# Side-chain swaps in a nanobody against a YwqK family antitoxin

The target is the toxin-antitoxin system YwqK family antitoxin from Helicobacter sp. MIT 11-5569: MMRVKFIYCLGIISVMAGCSSHIEEAKTMESYDNKQVEIPCKISKYGIEKEYHSNGKLKAEIGYNAKHQRHGATKVYYENGNLESLFCYQNGEPQGGKRYYESGALRMEVEFSNDNTKSFQKYYYENGNLKMERPLTKDGNKSWVINGILKEYNENGELKTATQYIMGEKQVK

The starting nanobody, numbered sequentially along its chain, is: QVQLVETGGGLVQPGGSLRLSCTASGFSLDFYDTTWYRQAPGKQRELVAVIEAFGIGTNYTDSVRGRFTISRDNTKNMVYLQMNSLKPEDTAVYYCNVSYSSSWGQGTQVTVSS

Backbone model:
Amino acid sequence: MMRVKFIYCLGIISVMAGCSSHIEEAKTMESYDNKQVEIPCKISKYGIEKEYHSNGKLKAEIGYNAKHQRHGATKVYYENGNLESLFCYQNGEPQGGKRYYESGALRMEVEFSNDNTKSFQKYYYENGNLKMERPLTKDGNKSWVINGILKEYNENGELKTATQYIMGEKQVK
Amino acid sequence: QVQLVETGGGLVQPGGSLRLSCTASGFSLDFYDTTWYRQAPGKQRELVAVIEAFGIGTNYTDSVRGRFTISRDNTKNMVYLQMNSLKPEDTAVYYCNVSYSSSWGQGTQVTVSS
């Protein structure tokens, strides 16, 4: 049973000289606040590439493997420094992830079954209420198609629509 | 059935703007790189803009960089192409597609003429 740890990286004062090994410290923290803030990722052995906003602040940290495929964590930040998204990759394939509103509220999460044949997306309104549930199945052509009941909710939490899909085909009736 | 439908084309004068939409049904656009292409009469289909799966990267062909913006709305299952400062050479049928698909929709015609 793998344990998930929260990552607490408070931007307290640059005087702390011990923050130079950023990758190691970030990966030892657990994410237990909502059980899905941090998805366990393999540590990238081959490199982290960084991208920056036009204002010079960090925009993304992207892990790669030796073939330059995404591997390990991909983190994206808003201009205000808040986390916009965290996705885990294994040899170019997404393994799960979360997106956040600029306020820090959870916006979207995606999970994959252990055998990588099913996936489930949840979207949220900024008030924390569920907005959409989208079940997906990998078909024989390696495509992720909607399979099951796609549910949409209003901001008050009331179910607005429930639409049956069978392997990508919307069922009318 | 899995489908992509392009809309939003039209006739505009040089310097004008249009917003194209790519609407998916049957799958989630979030899972795929989505690319806008265009094809003028007698020419090869060319890449215009791409947005990566799960939304972190975009890229553009040089002739549109700075004028066109690709974006998405994942809950509506839509990808957009905002086209500003349009030029006659932007006249083409515009198509969207995803990385796994070899099928093309009908596209949407953009015509830029005075």

All structures and outcomes here are model predictions, and none has been checked by experiment.

1. What does F27N/I56A do to the starting design, our first reference? The variant underperforms in silico. In CDR1, N27 trades a light touch on the target for a hydrogen bond to the backbone of target W144. In CDR2, I56 rested against target R70 and V76, which the shorter alanine only grazes, and binder F31 loses contact with target V110. The lost packing may outweigh the new bond.

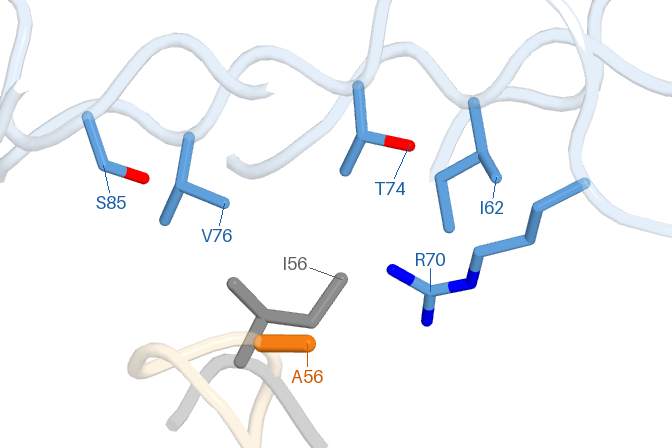
I56A near target R70 and V76, with the old side chain in gray, the new one in orange and target residues in blue. Throughout, dashed lines are the polar contacts of just the one model drawn; the text counts only contacts that most of the models share.

2. How does S28A/I56P fare? It comes out ahead in the prediction and becomes the reference. A28 gives up serine's hydrogen bonds to target Q121 and R134 but pairs its backbone with that of target W144. Proline, which stiffens loops, sits against target V76 and E84. Binder D30 switches its salt bridge from target R99 to R134, while binder F27 and F54 gain packing on target V145 and V110, respectively. Either swap could be responsible.

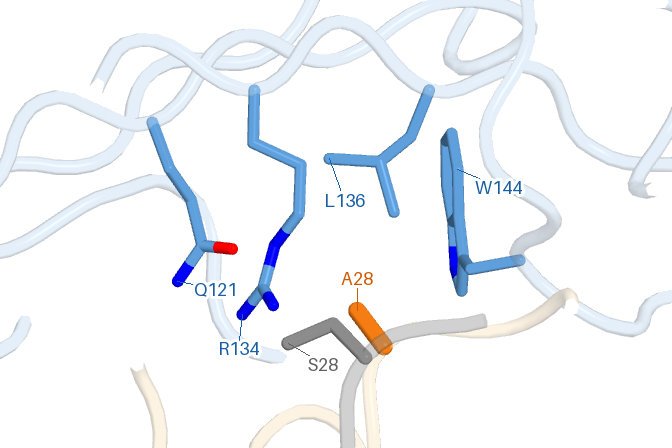
S28A among target Q121, R134, L136 and W144.

3. What happens with Y32S/G55D? The score is about level, so the reference stays. Binder Y32's hydrogen bond to the target W144 backbone disappears, and serine finds no steady partner. In a shifted pose, D55 forms a salt bridge with target R70 and leans on V76, where glycine offered almost nothing. Gain and loss may cancel.

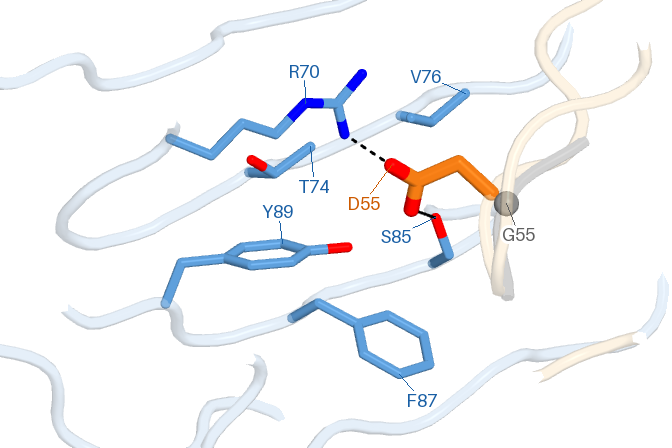
G55D beside target R70 and V76.

4. What about G26N/F31W in CDR1? This variant is far inferior by the score, and the model cannot place it on the target with confidence. In the reference, G26 bonds backbone to backbone with target I146, and F31 nestles among target V110, F112, S119, Q121, L136 and W144. Tryptophan may be too bulky there, or asparagine may disturb the backbone pairing, but without a reliable structure both are guesses.

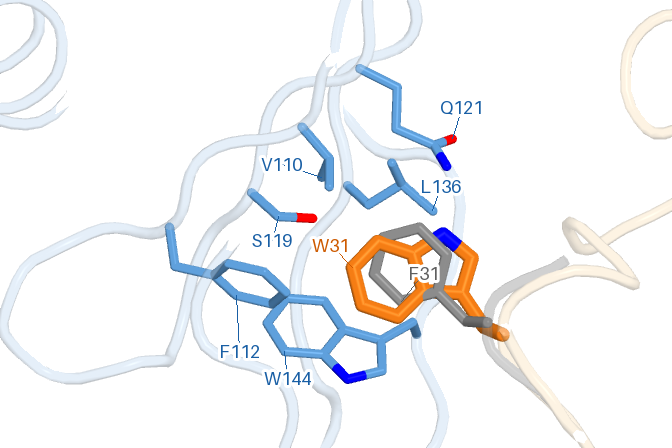
F31W with target V110, F112, S119, Q121, L136 and W144.

5. What comes of replacing two CDR2 glycines, G55N/G57I? The variant outperforms the reference in silico and takes its place. Neither glycine did much at the interface. Now N55 hydrogen-bonds to target S85 and Y89, and I57 lies against target I62 and V76, so an amide meets hydroxyls and a hydrocarbon meets hydrocarbons. Together they seem to more than repay the backbone bond from binder F54 to target R99, which is lost as the pose shifts.

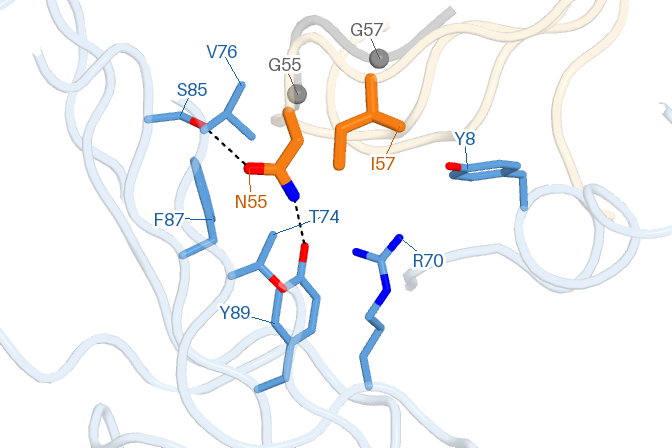
G55N/G57I near target V76, S85 and Y89.

6. Where does N55G/S99E land? It comes out behind in the prediction. Going back to glycine removes the hydrogen bonds to target S85 and Y89, and the pose moves. Binder position 99, in CDR3, has no steady contact as either serine or glutamate. The lost bonds are the more visible explanation, though the added charge could matter too.

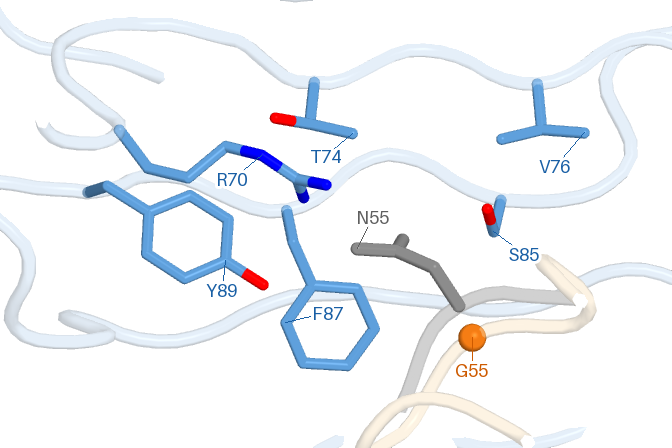
N55G next to target S85 and Y89.

7. What is the effect of F31L/P56R? The variant underperforms by a wide margin in silico. Leucine still reaches target F112, L136 and W144, but not S119 or Q121. Arginine keeps proline's contact with target E84 and drops those with V76 and R99. The pose shifts, and binder N55 loses its hydrogen bonds, with new contacts elsewhere apparently not compensating. A less well filled site at 31 and a looser CDR2 are both plausible causes.

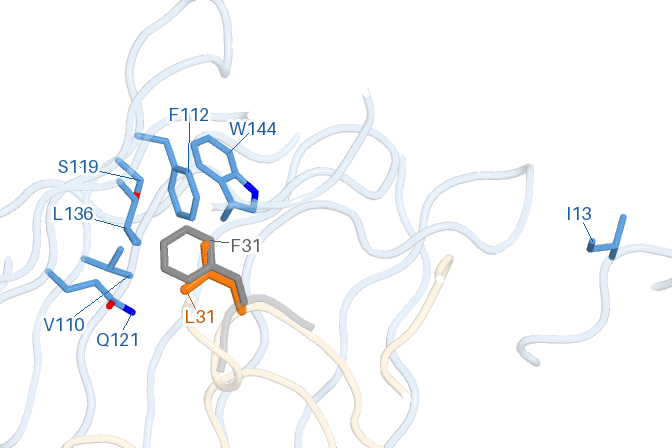
F31L among target F112, S119, Q121, L136 and W144.

8. How does F27Y/N55V compare? It roughly ties with the reference, which is kept. Tyrosine lies on target V145 just as phenylalanine did. Valine cannot hydrogen-bond to target S85 and Y89, but in a shifted pose it packs against target F87, while binder A28 settles against target R134. Nonpolar contact can apparently stand in for the polar bonds at 55.

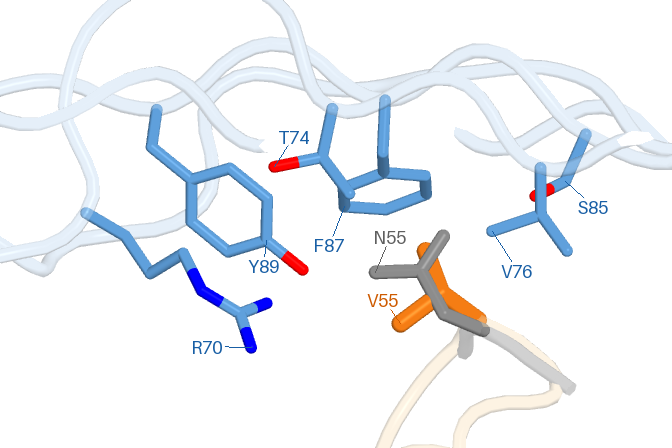
N55V near target S85, F87 and Y89.

9. And N55G/P56G? This pair is inferior by the score. The glycines only brush target E84 and R99, giving up N55's hydrogen bonds and P56's packing. As the pose shifts, binder F27 leaves target V145 and binder F54 leaves target V110. Adjacent glycines offer little surface and probably make the loop more flexible.

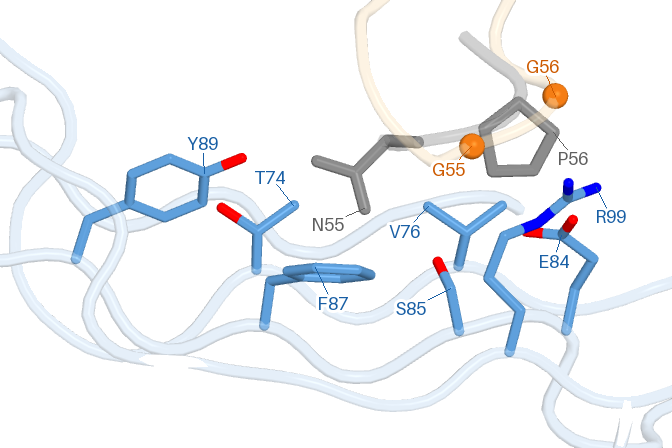
N55G/P56G with target V76, E84, S85, Y89 and R99.

10. What follows from F31E/F54Q? The variant falls far behind in the prediction. E31 leaves phenylalanine's site for target Y123, K131 and M132, forming a salt bridge with K131. F54 had covered target F87, P94, V110 and F112, whereas glutamine reaches F87 and M108. The shifted binder also loses G26's backbone bond to target I146. New polar contacts seem a poor exchange for aromatic rings on largely hydrophobic surfaces.

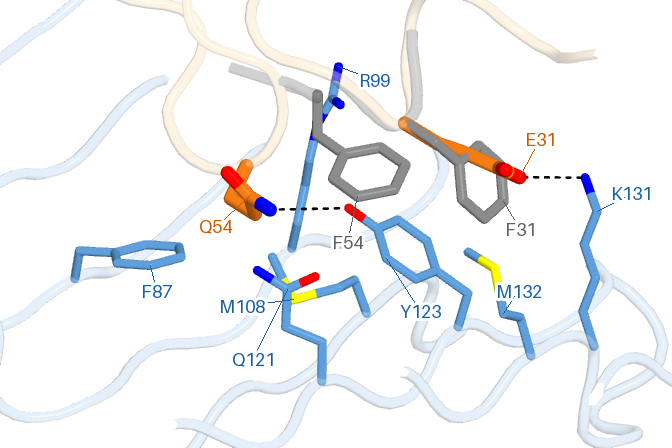
F31E/F54Q near target F87, M108, Y123, K131 and M132, with the old binder laid onto the new pose.

11. What if the same positions take nonpolar residues, F31V/F54P? The result is far inferior by the score, and the binder adopts a different pose. V31 ends up against target T74, with a backbone bond to target R99, and P54 retains only target F87 from the old patch. Hydrophobicity alone looks insufficient, so the size and flat shape of one or both rings probably matter.

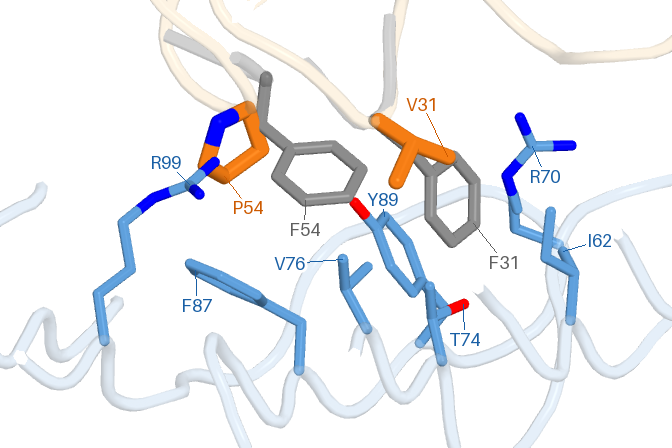
F31V/F54P near target T74, F87 and R99, with the old binder laid onto the new pose.

12. What does G26S/Y100F change? The score hardly moves, and the reference is retained. S26 loses glycine's backbone bond to target I146 and only skims V145, I146 and G168. In CDR3, F100 rests on target S143 as tyrosine did. Binder F27 slips off target V145, but binder Y32 and F54 gain hydrogen bonds involving the target K142 backbone and R99, respectively, which may balance the losses.

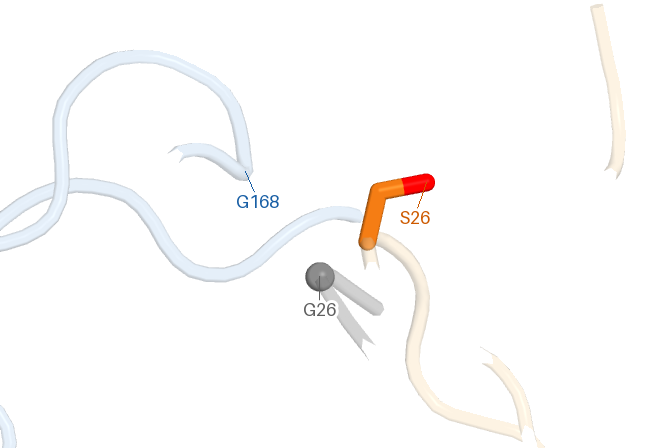
G26S beside target G168.

13. How do the charged swaps F27D/F54R perform? They underperform heavily in silico, and no reliable binding pose emerges. F27 had lain on target V145, and F54 on target F87, P94, V110 and F112. Burying charges against such nonpolar surfaces is generally costly, which is a likely explanation, although the two swaps cannot be separated.

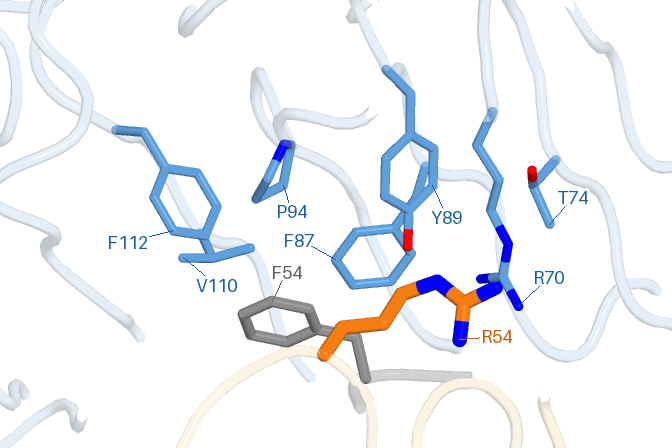
F54R with target F87, P94, V110 and F112.

14. What is the verdict on A28L/F54Y? The variant comes out behind in the prediction. Leucine presses on target R134, which alanine only touched lightly. Tyrosine keeps target F87, P94 and F112 but loses V110. In the shifted pose, binder G26 and F27 lose their hold on target I146 and V145. The larger residue at 28 may pry CDR1 away, or the added hydroxyl at 54 may fit poorly.

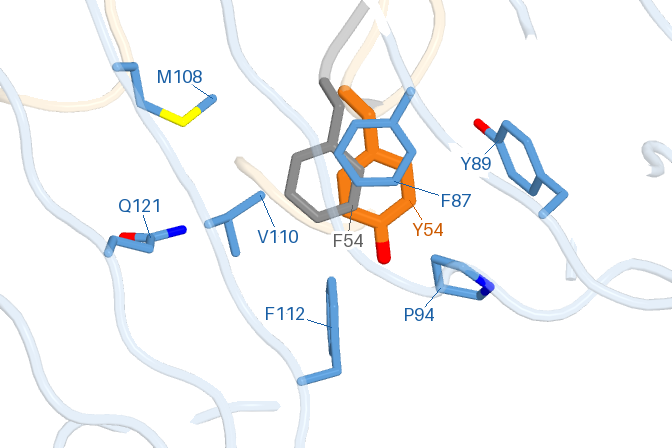
F54Y among target F87, P94, V110 and F112.

15. What does F27Y/S99T yield? It scores about the same, leaving the reference in place. Y27 again lies on target V145, and T99, like serine, has no lasting target contact. The pose shifts and binder A28 gains contact with target R134. Position 27 appears to accept either ring.

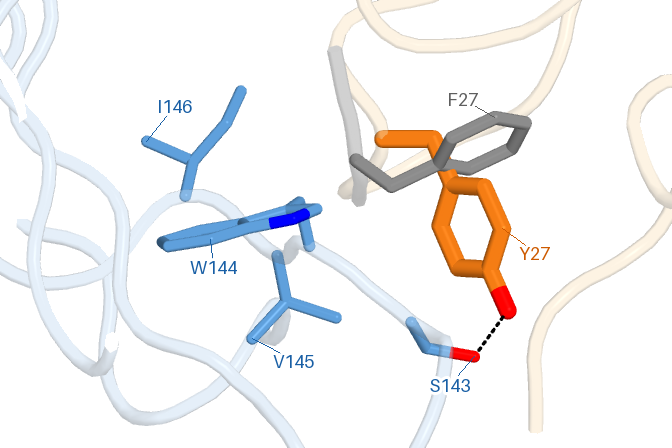
F27Y alongside target W144, V145 and I146.

16. How does D30S/Y100F turn out? It is inferior by the score. D30 hydrogen-bonded to target Q121 and Y123 and formed a salt bridge with R134, whereas the short, neutral serine keeps only the bond to Q121. The pose shifts, and F100 just grazes target K142 and S143. Since Y100F was tolerated in variant 12, losing the carboxylate is the likelier cause.

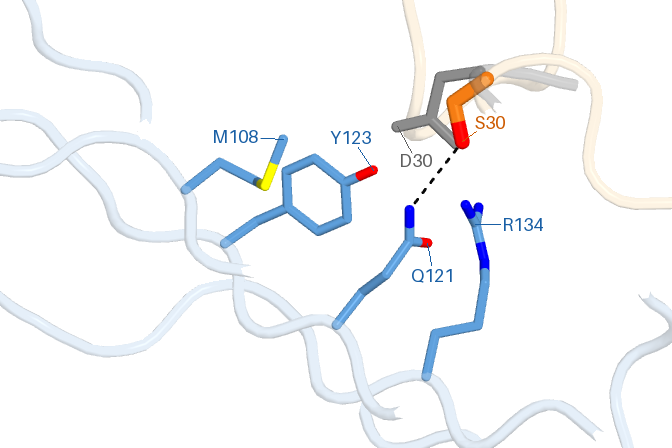
D30S with target Q121, Y123 and R134.

The best design overall is variant 5, which carries S28A/G55N/I56P/G57I. It far outperforms the starting nanobody in silico and has a confidently predicted interface. Its sequence is: QVQLVETGGGLVQPGGSLRLSCTASGFALDFYDTTWYRQAPGKQRELVAVIEAFNPITNYTDSVRGRFTISRDNTKNMVYLQMNSLKPEDTAVYYCNVSYSSSWGQGTQVTVSS

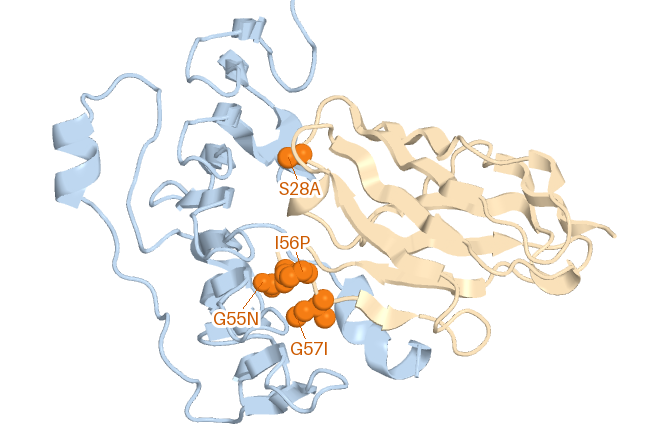
The whole final complex, with the target in pale blue, the binder in pale orange and the side chains that differ from the start as orange spheres.

The predictions favor a binder built around two phenylalanines: F31 against target F112, L136 and W144, and F54 across target F87, P94, V110 and F112. Every variant that replaced either fell behind, though always with a second swap present. Between them, an aspartate at binder position 30 suits target Q121, Y123 and R134. The rest of CDR1 does well with a small residue at 28 and an aromatic ring at 27, next to target V145.

In CDR2, the predictions favor asparagine or valine at 55, proline at 56, and isoleucine at 57 against target I62 and V76. The best design also keeps binder E52's salt bridge to target R70 and the framework contacts of binder N74 and T75 around target Y123, none of which was varied. Conservative swaps at 26, 99 and 100 appear tolerable. The predictions argue against charged or smaller residues in place of the phenylalanines, a neutral serine at 30, and a return to glycine in the middle of CDR2.